Interviewer: The target is a ribbon-helix-helix domain-containing protein from Afipia, possibly just one domain of it: MVSSTKSLIIQRSIAVAGRKTSVSMEQPFWDALKEIAHAHNQSLARIVTRIKEDREDSNLSSEVRLFVFDYFFHKKHAREDNRIQKILLAT

The starting binder is a nanobody, numbered sequentially along its chain: EVQLVESGGGLVQAGESLRLSCAASGSNIRLRPAGWYRQPPGKQREGVAAIDSLGVPEYAESVKGRFAISKANAKNTVYLQMNSLRPEDTAVYYCKVTHRATPYWGQGTQVTVSS

This is the structural model for those sequences.
């Protein structure tokens, strides 16, 4: 059984621009971020640093979650467009 | 908000090359997914090339090996290099940049490839 919301949120301390910063996200977001990091041969710290440098919002955890969402949203849309194209061409 | 302006379209002969540019303003595009789409005459708009948030490209099978998408962060610009053009590549080409699931589109640039 699912116990509490605290068991679903994982906090990590990450070096961002030379300072340790806490990021708190649900495990699926950490897993997704690890997948992104692996695909791009970059560390989690490097990606989070890039997100902070690019963002204006002070809530880093939220910005990281939104980055993960945009990353996979984009990939889904690109694959769906290609699928539609193949169907039309095969007729 | 992001504004996109495509350029570089035109009339070319089959086998020639063109480079499309998509200049962004209003915000930087460094960590934003981008793509090129095209609408051939009488057809629905289709994806051509995409580049993810971290710079990895993907291509439609019909353009693999001929087209290359890239992003120049210093110029806030997305490019599509189109080589070995064919008449079936004739279309209006649109640039797209996505931020927080919101797509931003350019106005389109016409590419016409005559045989």
């Amino acid at each position: 059984m699912v116990s509490s919301t605290k068991s679903l949120i994982i906090q990590r301390s990450i070096a961002v621009a030379g300072r340790k910063t806490s990021v708190s996200m649900e495990q699926p977001f950490w897993d997704a971020l690890k997948e992104i990091a692996h695909a791009h041969n970059q560390s989690l710290a490097r990606i989070v640093t890039r997100i902070k440098e690019d963002r204006e919002d002070s809530n880093l955890s939220s910005e990281v979650r939104l980055f993960v969402f945009d990353y996979f949203f984009h990939k889904k849309h690109a694959r769906e467009d290609n699928r539609i194209q193949k169907i039309l061409l095969a007729t | 908000e992001v504004q996109l302006v495509e350029s570089g379209g035109g009339l070319v002969q089959a086998g020639e090359s063109l480079r499309l540019s998509c200049a962004a303003s209003g915000s930087n595009i460094r960590l934003r997914p981008a793509g090129w789409y095209r609408q051939p005459p009488g057809k629905q708009r289709e994806g051509v090339a995409a580049i993810d948030s971290l710079g990895v490209p993907e291509y439609a099978e019909s353009v693999k090996g001929r087209f290359a998408i890239s992003k120049a962060n210093a110029k806030n610009t997305v490019y599509l290099q189109m080589n070995s053009l064919r008449p079936e590549d004739t279309a209006v080409y649109y640039c797209k940049v996505t931020h927080r699931a919101t797509p931003y589109w350019g106005q389109g640039t016409q590419v016409t490839v005559s045989s």

Where do they meet?

Designer: On a mostly helical target surface, where aromatic F67, Y71 and F73 lie among charged residues such as D54, E63 and D70. The nanobody brings all three CDR loops and some framework. Every structure and outcome here is computed, not measured.

Interviewer: The first round edits the binder twice: L to K at position 31 in CDR1, and S to P at 53 in CDR2. Does that enhance binding?

Designer: No, predicted binding falls. L31 rests against the target's R50, I51, D54 and F67, and S53 also meets F67. The variant has no reliable placement. Burying a charge or constraining the loop could each hurt, and the two can't be separated.

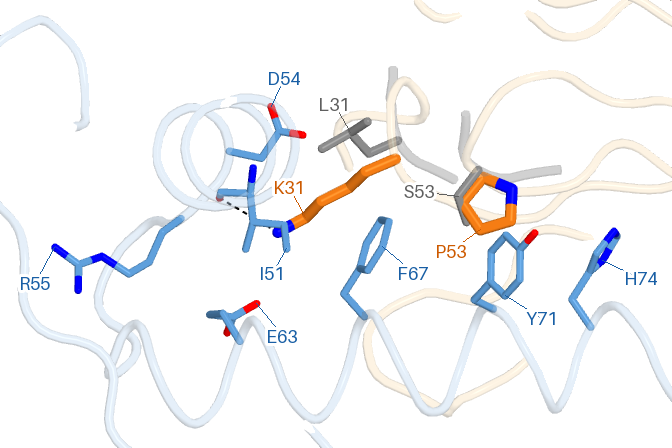
The edits L to K at 31 and S to P at 53 near target I51, D54 and F67, with old side chains gray, new ones orange and target residues blue. These views use one predicted model apiece and draw its polar contacts as dashes; the discussion ignores those that don't recur across predictions.

Interviewer: N to S at position 28, in CDR1: stronger or weaker?

Designer: Neither; it is predicted to bind about equally. N28 hydrogen-bonds to target D54, while the shorter serine only grazes it, and binder L54 loses touch with target I47. Neither contact seems essential. The starting sequence remains the working design.

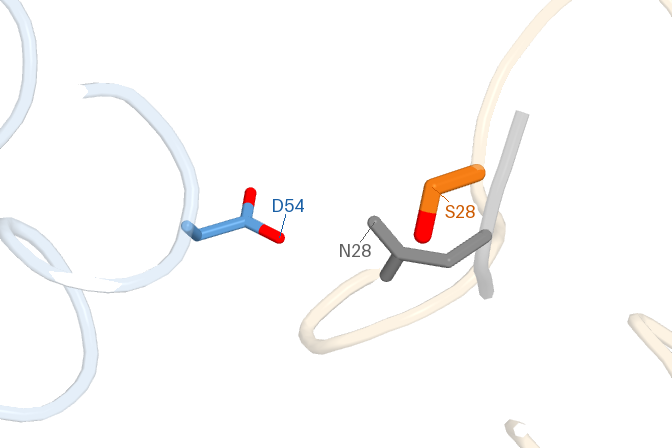
N to S at 28, beside target D54.

Interviewer: Rate L to M at position 31 for affinity.

Designer: Null, most likely, by the prediction. Methionine, greasy and flexible, keeps leucine's contacts with target R50, I51, D54 and F67, though binder L54 again leaves target I47. Leucine stays.

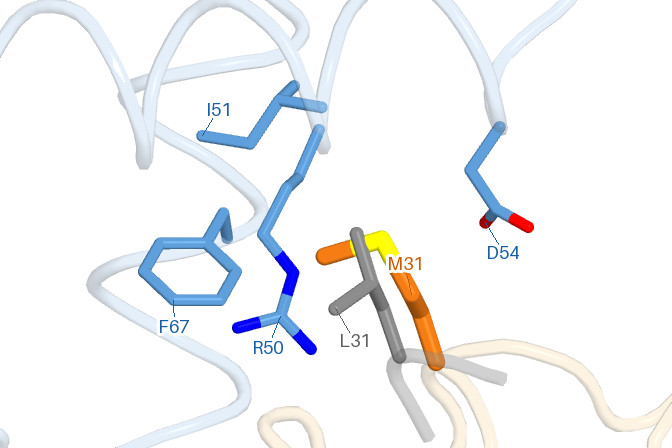
L to M at 31, among target R50, I51, D54 and F67.

Interviewer: With L to I at position 31, does the binder become less sticky?

Designer: Yes, it is expected to, and its docking becomes uncertain. Isoleucine matches leucine in size but branches next to the backbone, so the patch around target I51 and F67 probably cares about shape as well as greasiness.

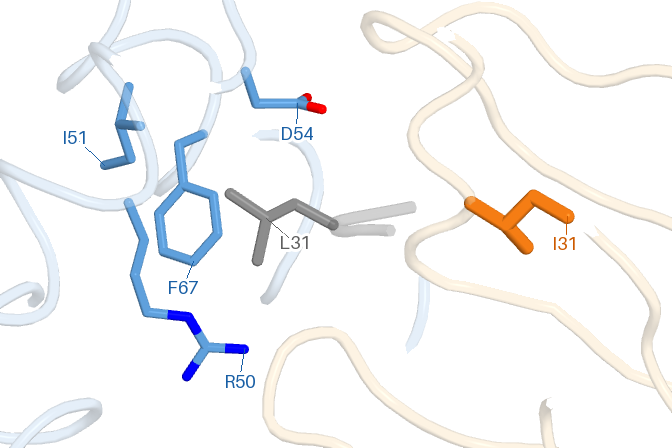
L to I at 31, laid onto the earlier pose, with target R50, I51, D54 and F67.

Interviewer: Does L to Y at position 31 enhance binding?

Designer: No, predicted binding drops sharply, leaving no dependable pose. A rigid ring with a hydroxyl may fit poorly where leucine nestles between target I51 and F67.

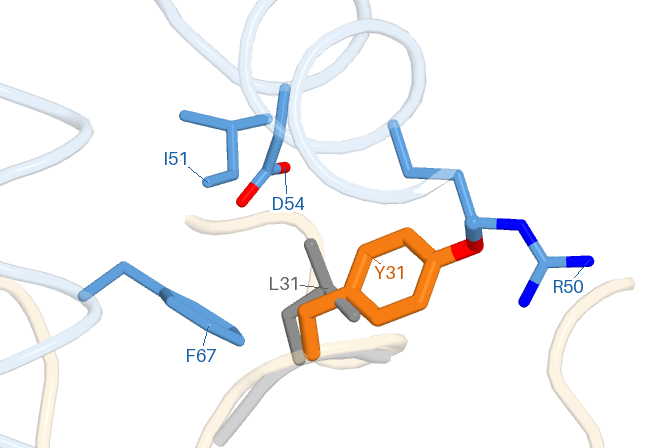
L to Y at 31, among target R50, I51, D54 and F67.

Interviewer: Take P to E at position 33, in CDR1, with L to I at 54, in CDR2. Stronger or weaker?

Designer: Much weaker, as modelled. P33 leans on target H74, and L54 on target H40, I47 and F67. The variant's position is unresolved. One edit trades a rigid ring for a charge and the other reshapes a hydrophobic contact; either could be responsible.

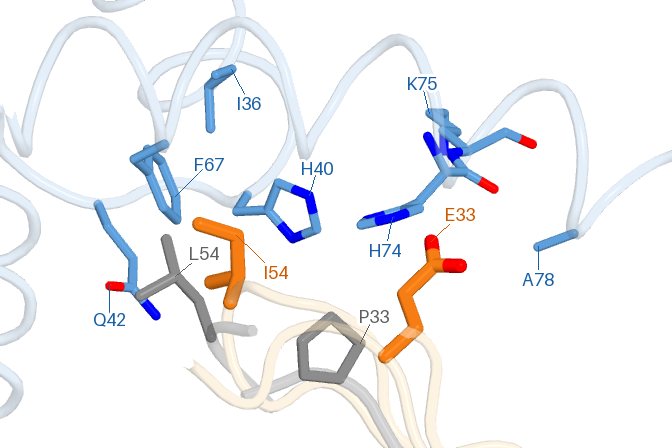
P to E at 33 and L to I at 54, near target H40, F67 and H74.

Interviewer: How would you rate A to L at position 101, in CDR3?

Designer: Negative for predicted affinity. Alanine lies against target F69 and F73 while its backbone hydrogen-bonds to D70. With leucine, no convincing complex emerges. Perhaps the extra bulk keeps that backbone from approaching.

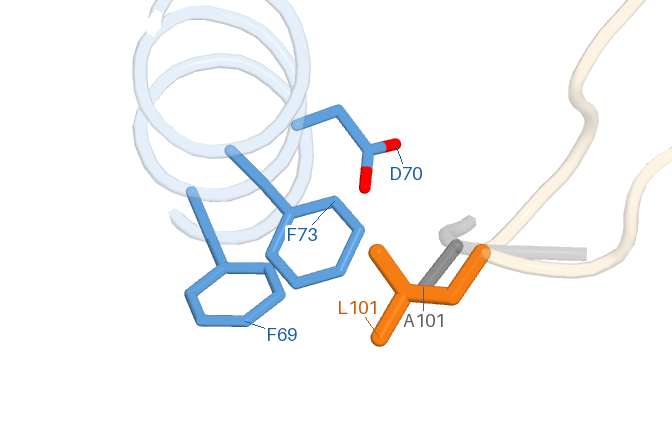
A to L at 101, beside target F69, D70 and F73.

Interviewer: Is the binder less sticky with L to S at position 54?

Designer: Yes, far less in the prediction, and it finds no settled position. Small, polar serine presumably can't cover the surface that leucine fills against target H40, I47 and F67.

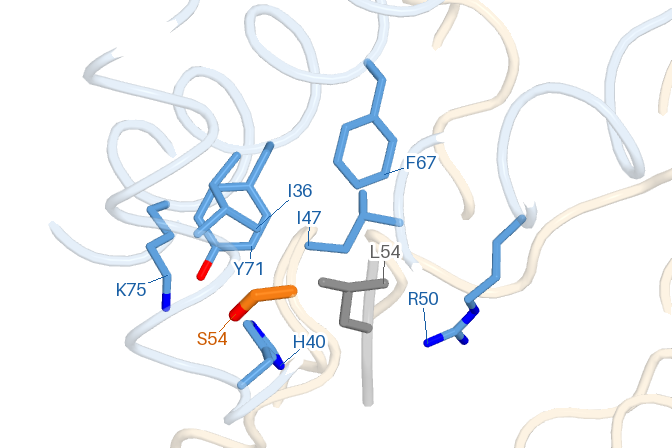
L to S at 54, laid onto the earlier pose, with target H40, I47 and F67.

Interviewer: Does L to W at position 31 improve binding?

Designer: No, computed binding declines, and the pose is in doubt. Tryptophan probably suits leucine's place by target I51 and F67 poorly. Yet it costs less than the smaller tyrosine, so bulk isn't the whole explanation.

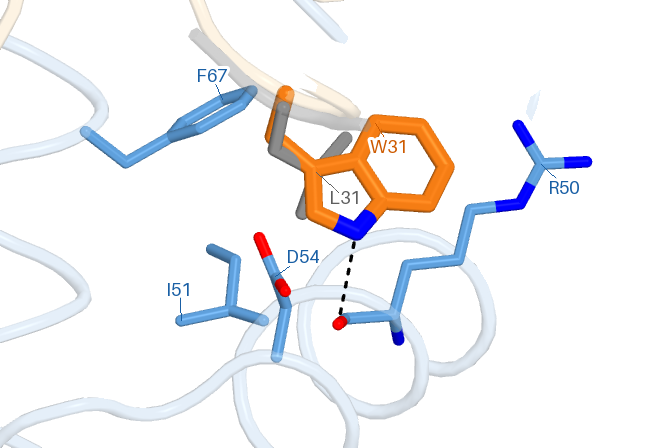
L to W at 31, among target R50, I51, D54 and F67.

Interviewer: Now I to T at the binder's position 51, in CDR2, with R to G at 100, in CDR3. Stronger or weaker?

Designer: Predicted weaker, with no trustworthy docking. Binder I51 only brushes target H74, whereas R100 forms a salt bridge with target E63, lies along L66 and hydrogen-bonds through its backbone to D70. Losing arginine is the natural suspect, but threonine could also disturb the binder's own packing.

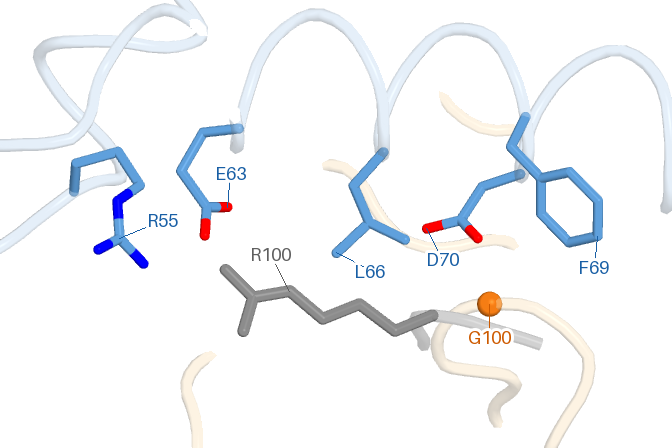
R to G at 100, near target E63, L66 and D70.

Interviewer: Rate N to I at position 28.

Designer: Likely negative, the prediction says, and the placement is unclear. Asparagine hydrogen-bonds to target D54, which isoleucine's side chain cannot. Since serine is tolerated with hardly any contact, the trouble may be a branched, greasy group in a polar spot.

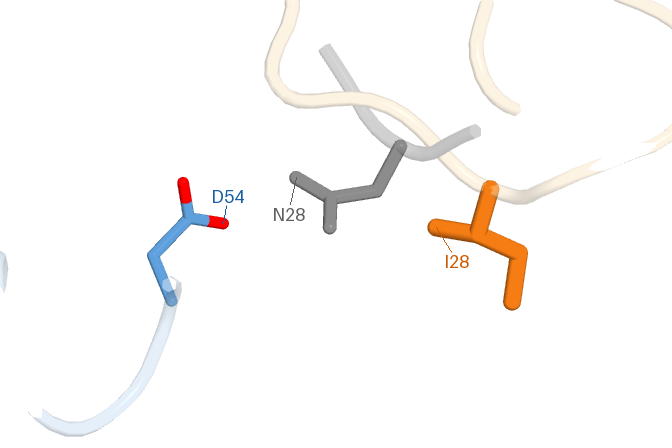
N to I at 28, laid onto the earlier pose, beside target D54.

Interviewer: Does L to P at position 54 make it less sticky?

Designer: Yes, modelled binding is far weaker, without a credible pose. Proline lacks leucine's reach toward target H40, I47 and F67, and may distort the loop. The working design is still the starting sequence.

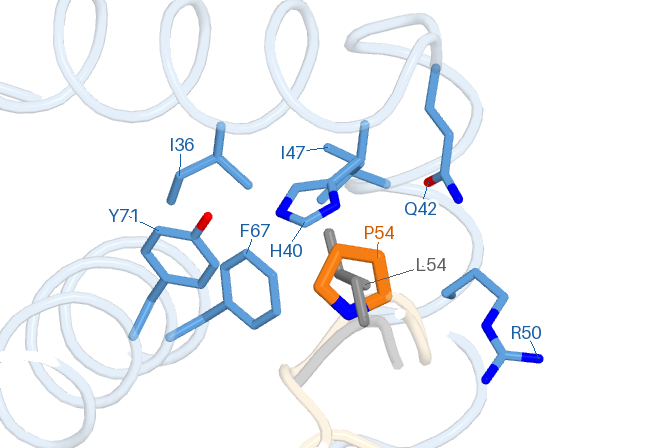
L to P at 54, near target H40, I47 and F67.

Interviewer: Does P to I at position 103, in CDR3, enhance binding?

Designer: Yes, predicted binding rises greatly. Proline makes no consistent target contact, but isoleucine settles against target F73. Covering that aromatic ring plausibly explains the gain, which comes even though binder L54 slips off target I47. This becomes the working design.

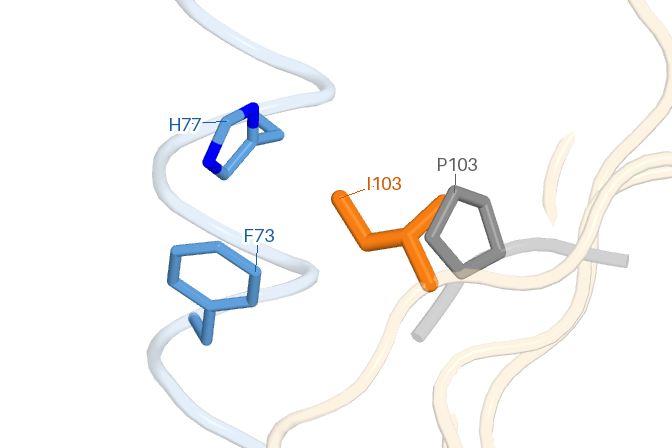
P to I at 103, beside target F73 and H77.

Interviewer: On top of that, T to I at position 98, also in CDR3: stronger or weaker?

Designer: Stronger, as computed. Threonine already touches target D70 and F73; isoleucine keeps both and reaches H74. Replacing the hydroxyl with a larger hydrocarbon group probably extends the hydrophobic packing around F73. The edit is kept.

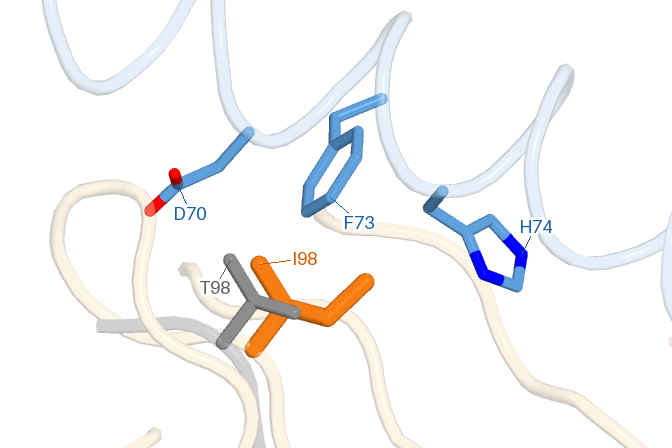
T to I at 98, against target D70, F73 and H74.

Interviewer: Rate N to S at position 28 together with R to N at 32, both in CDR1.

Designer: Positive, most likely, for predicted affinity. The pose shifts. R32's salt bridges with target E63 and D70 give way to hydrogen bonds from N32 to target R55 and D70. N28 bonded to the backbone of target D54, and S28 also bonds to that residue. Neutral asparagine may suit a spot with both charges nearby. Serine alone changed little earlier, which hints at position 32, but that was a different background. Both edits join the working design.

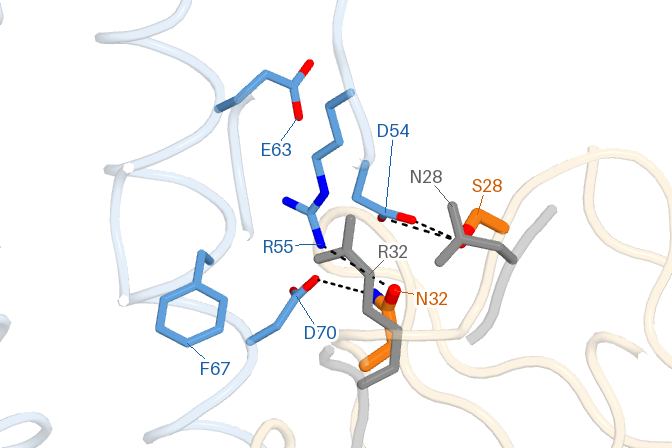
N to S at 28 and R to N at 32, near target D54, R55, E63 and D70.

Interviewer: With N to K at position 32 and A to G at 101, is it less sticky?

Designer: Yes, much less by prediction. N32's hydrogen bonds go, and lysine sits near the like charge of target R50. Glycine keeps the backbone bond to target D70 but loses alanine's contact with F69. The binder shifts: its S28 and R30 leave target D54, and its L31 leaves R50. R30 pairs with target E63 and D70 instead, and binder S53 meets Y71, evidently without compensating. Repulsion and lost packing are both plausible causes, and neither edit is kept.

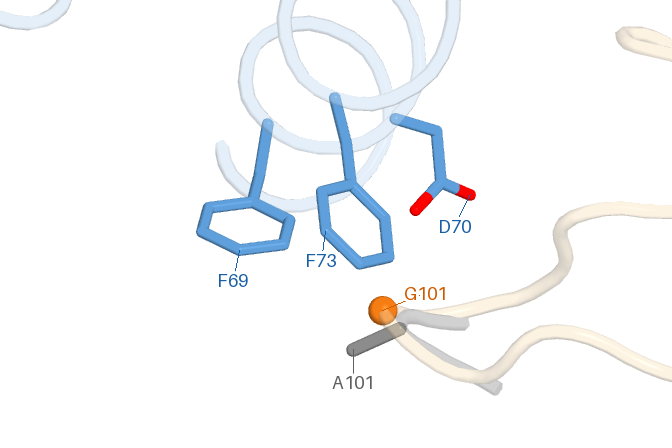
A to G at 101, beside target F69, D70 and F73.

Interviewer: Does H to N at position 99, in CDR3, enhance binding?

Designer: No, predicted binding is about unchanged. Either side chain only skims target D70, so little seems at stake. Histidine stays.

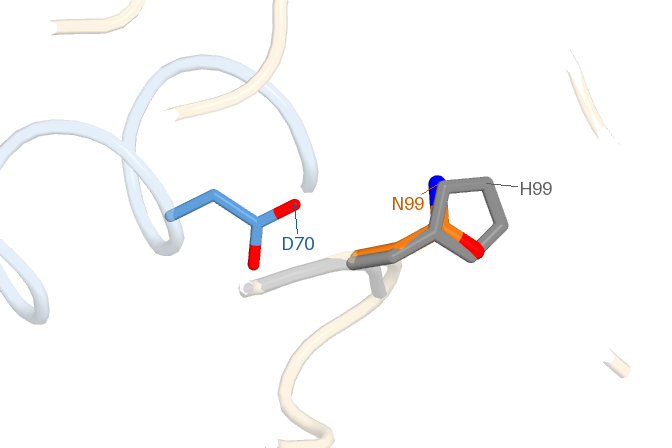
H to N at 99, near target D70.

Interviewer: Which design comes out best overall?

Designer: The one carrying S28, N32, I98 and I103. It is predicted to bind far better than the start, and its modelled interface is confident. Its sequence is: EVQLVESGGGLVQAGESLRLSCAASGSSIRLNPAGWYRQPPGKQREGVAAIDSLGVPEYAESVKGRFAISKANAKNTVYLQMNSLRPEDTAVYYCKVIHRATIYWGQGTQVTVSS

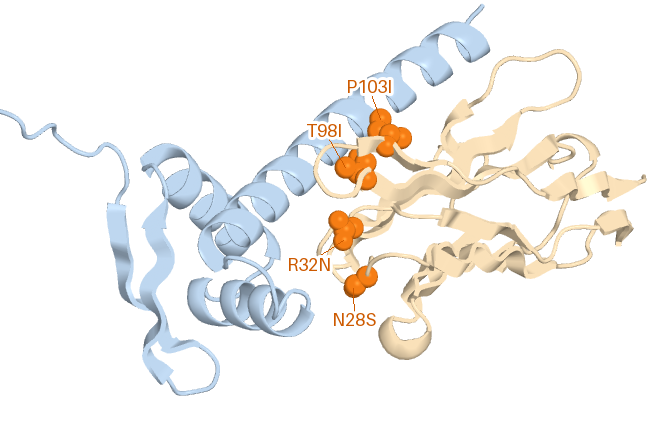
The final complex, with the target pale blue, the binder pale orange and side chains that differ from the start as orange spheres.

Interviewer: What does this target want from a binder?

Designer: The predictions favor hydrophobic cover for its aromatic residues. Isoleucines at binder positions 98 and 103 cover target F73. Leucine or methionine at 31 fits against target I51 and F67, and leucine at 54 against H40 and F67. Alanine at 101 meets target F69 with its backbone bonded to D70.

Around these, they favor polar partners: serine at 28 with asparagine at 32, bonding to target D54, R55 and D70. The binder also keeps salt bridges from R30 to target D54, D52 to K75 and R100 to E63, though no round tests these alone.

They disfavor aromatic rings or isoleucine at 31, serine or proline at 54, isoleucine at 28 and leucine at 101. Lysine at 31 or 32 is suspect too, but appears only alongside other edits.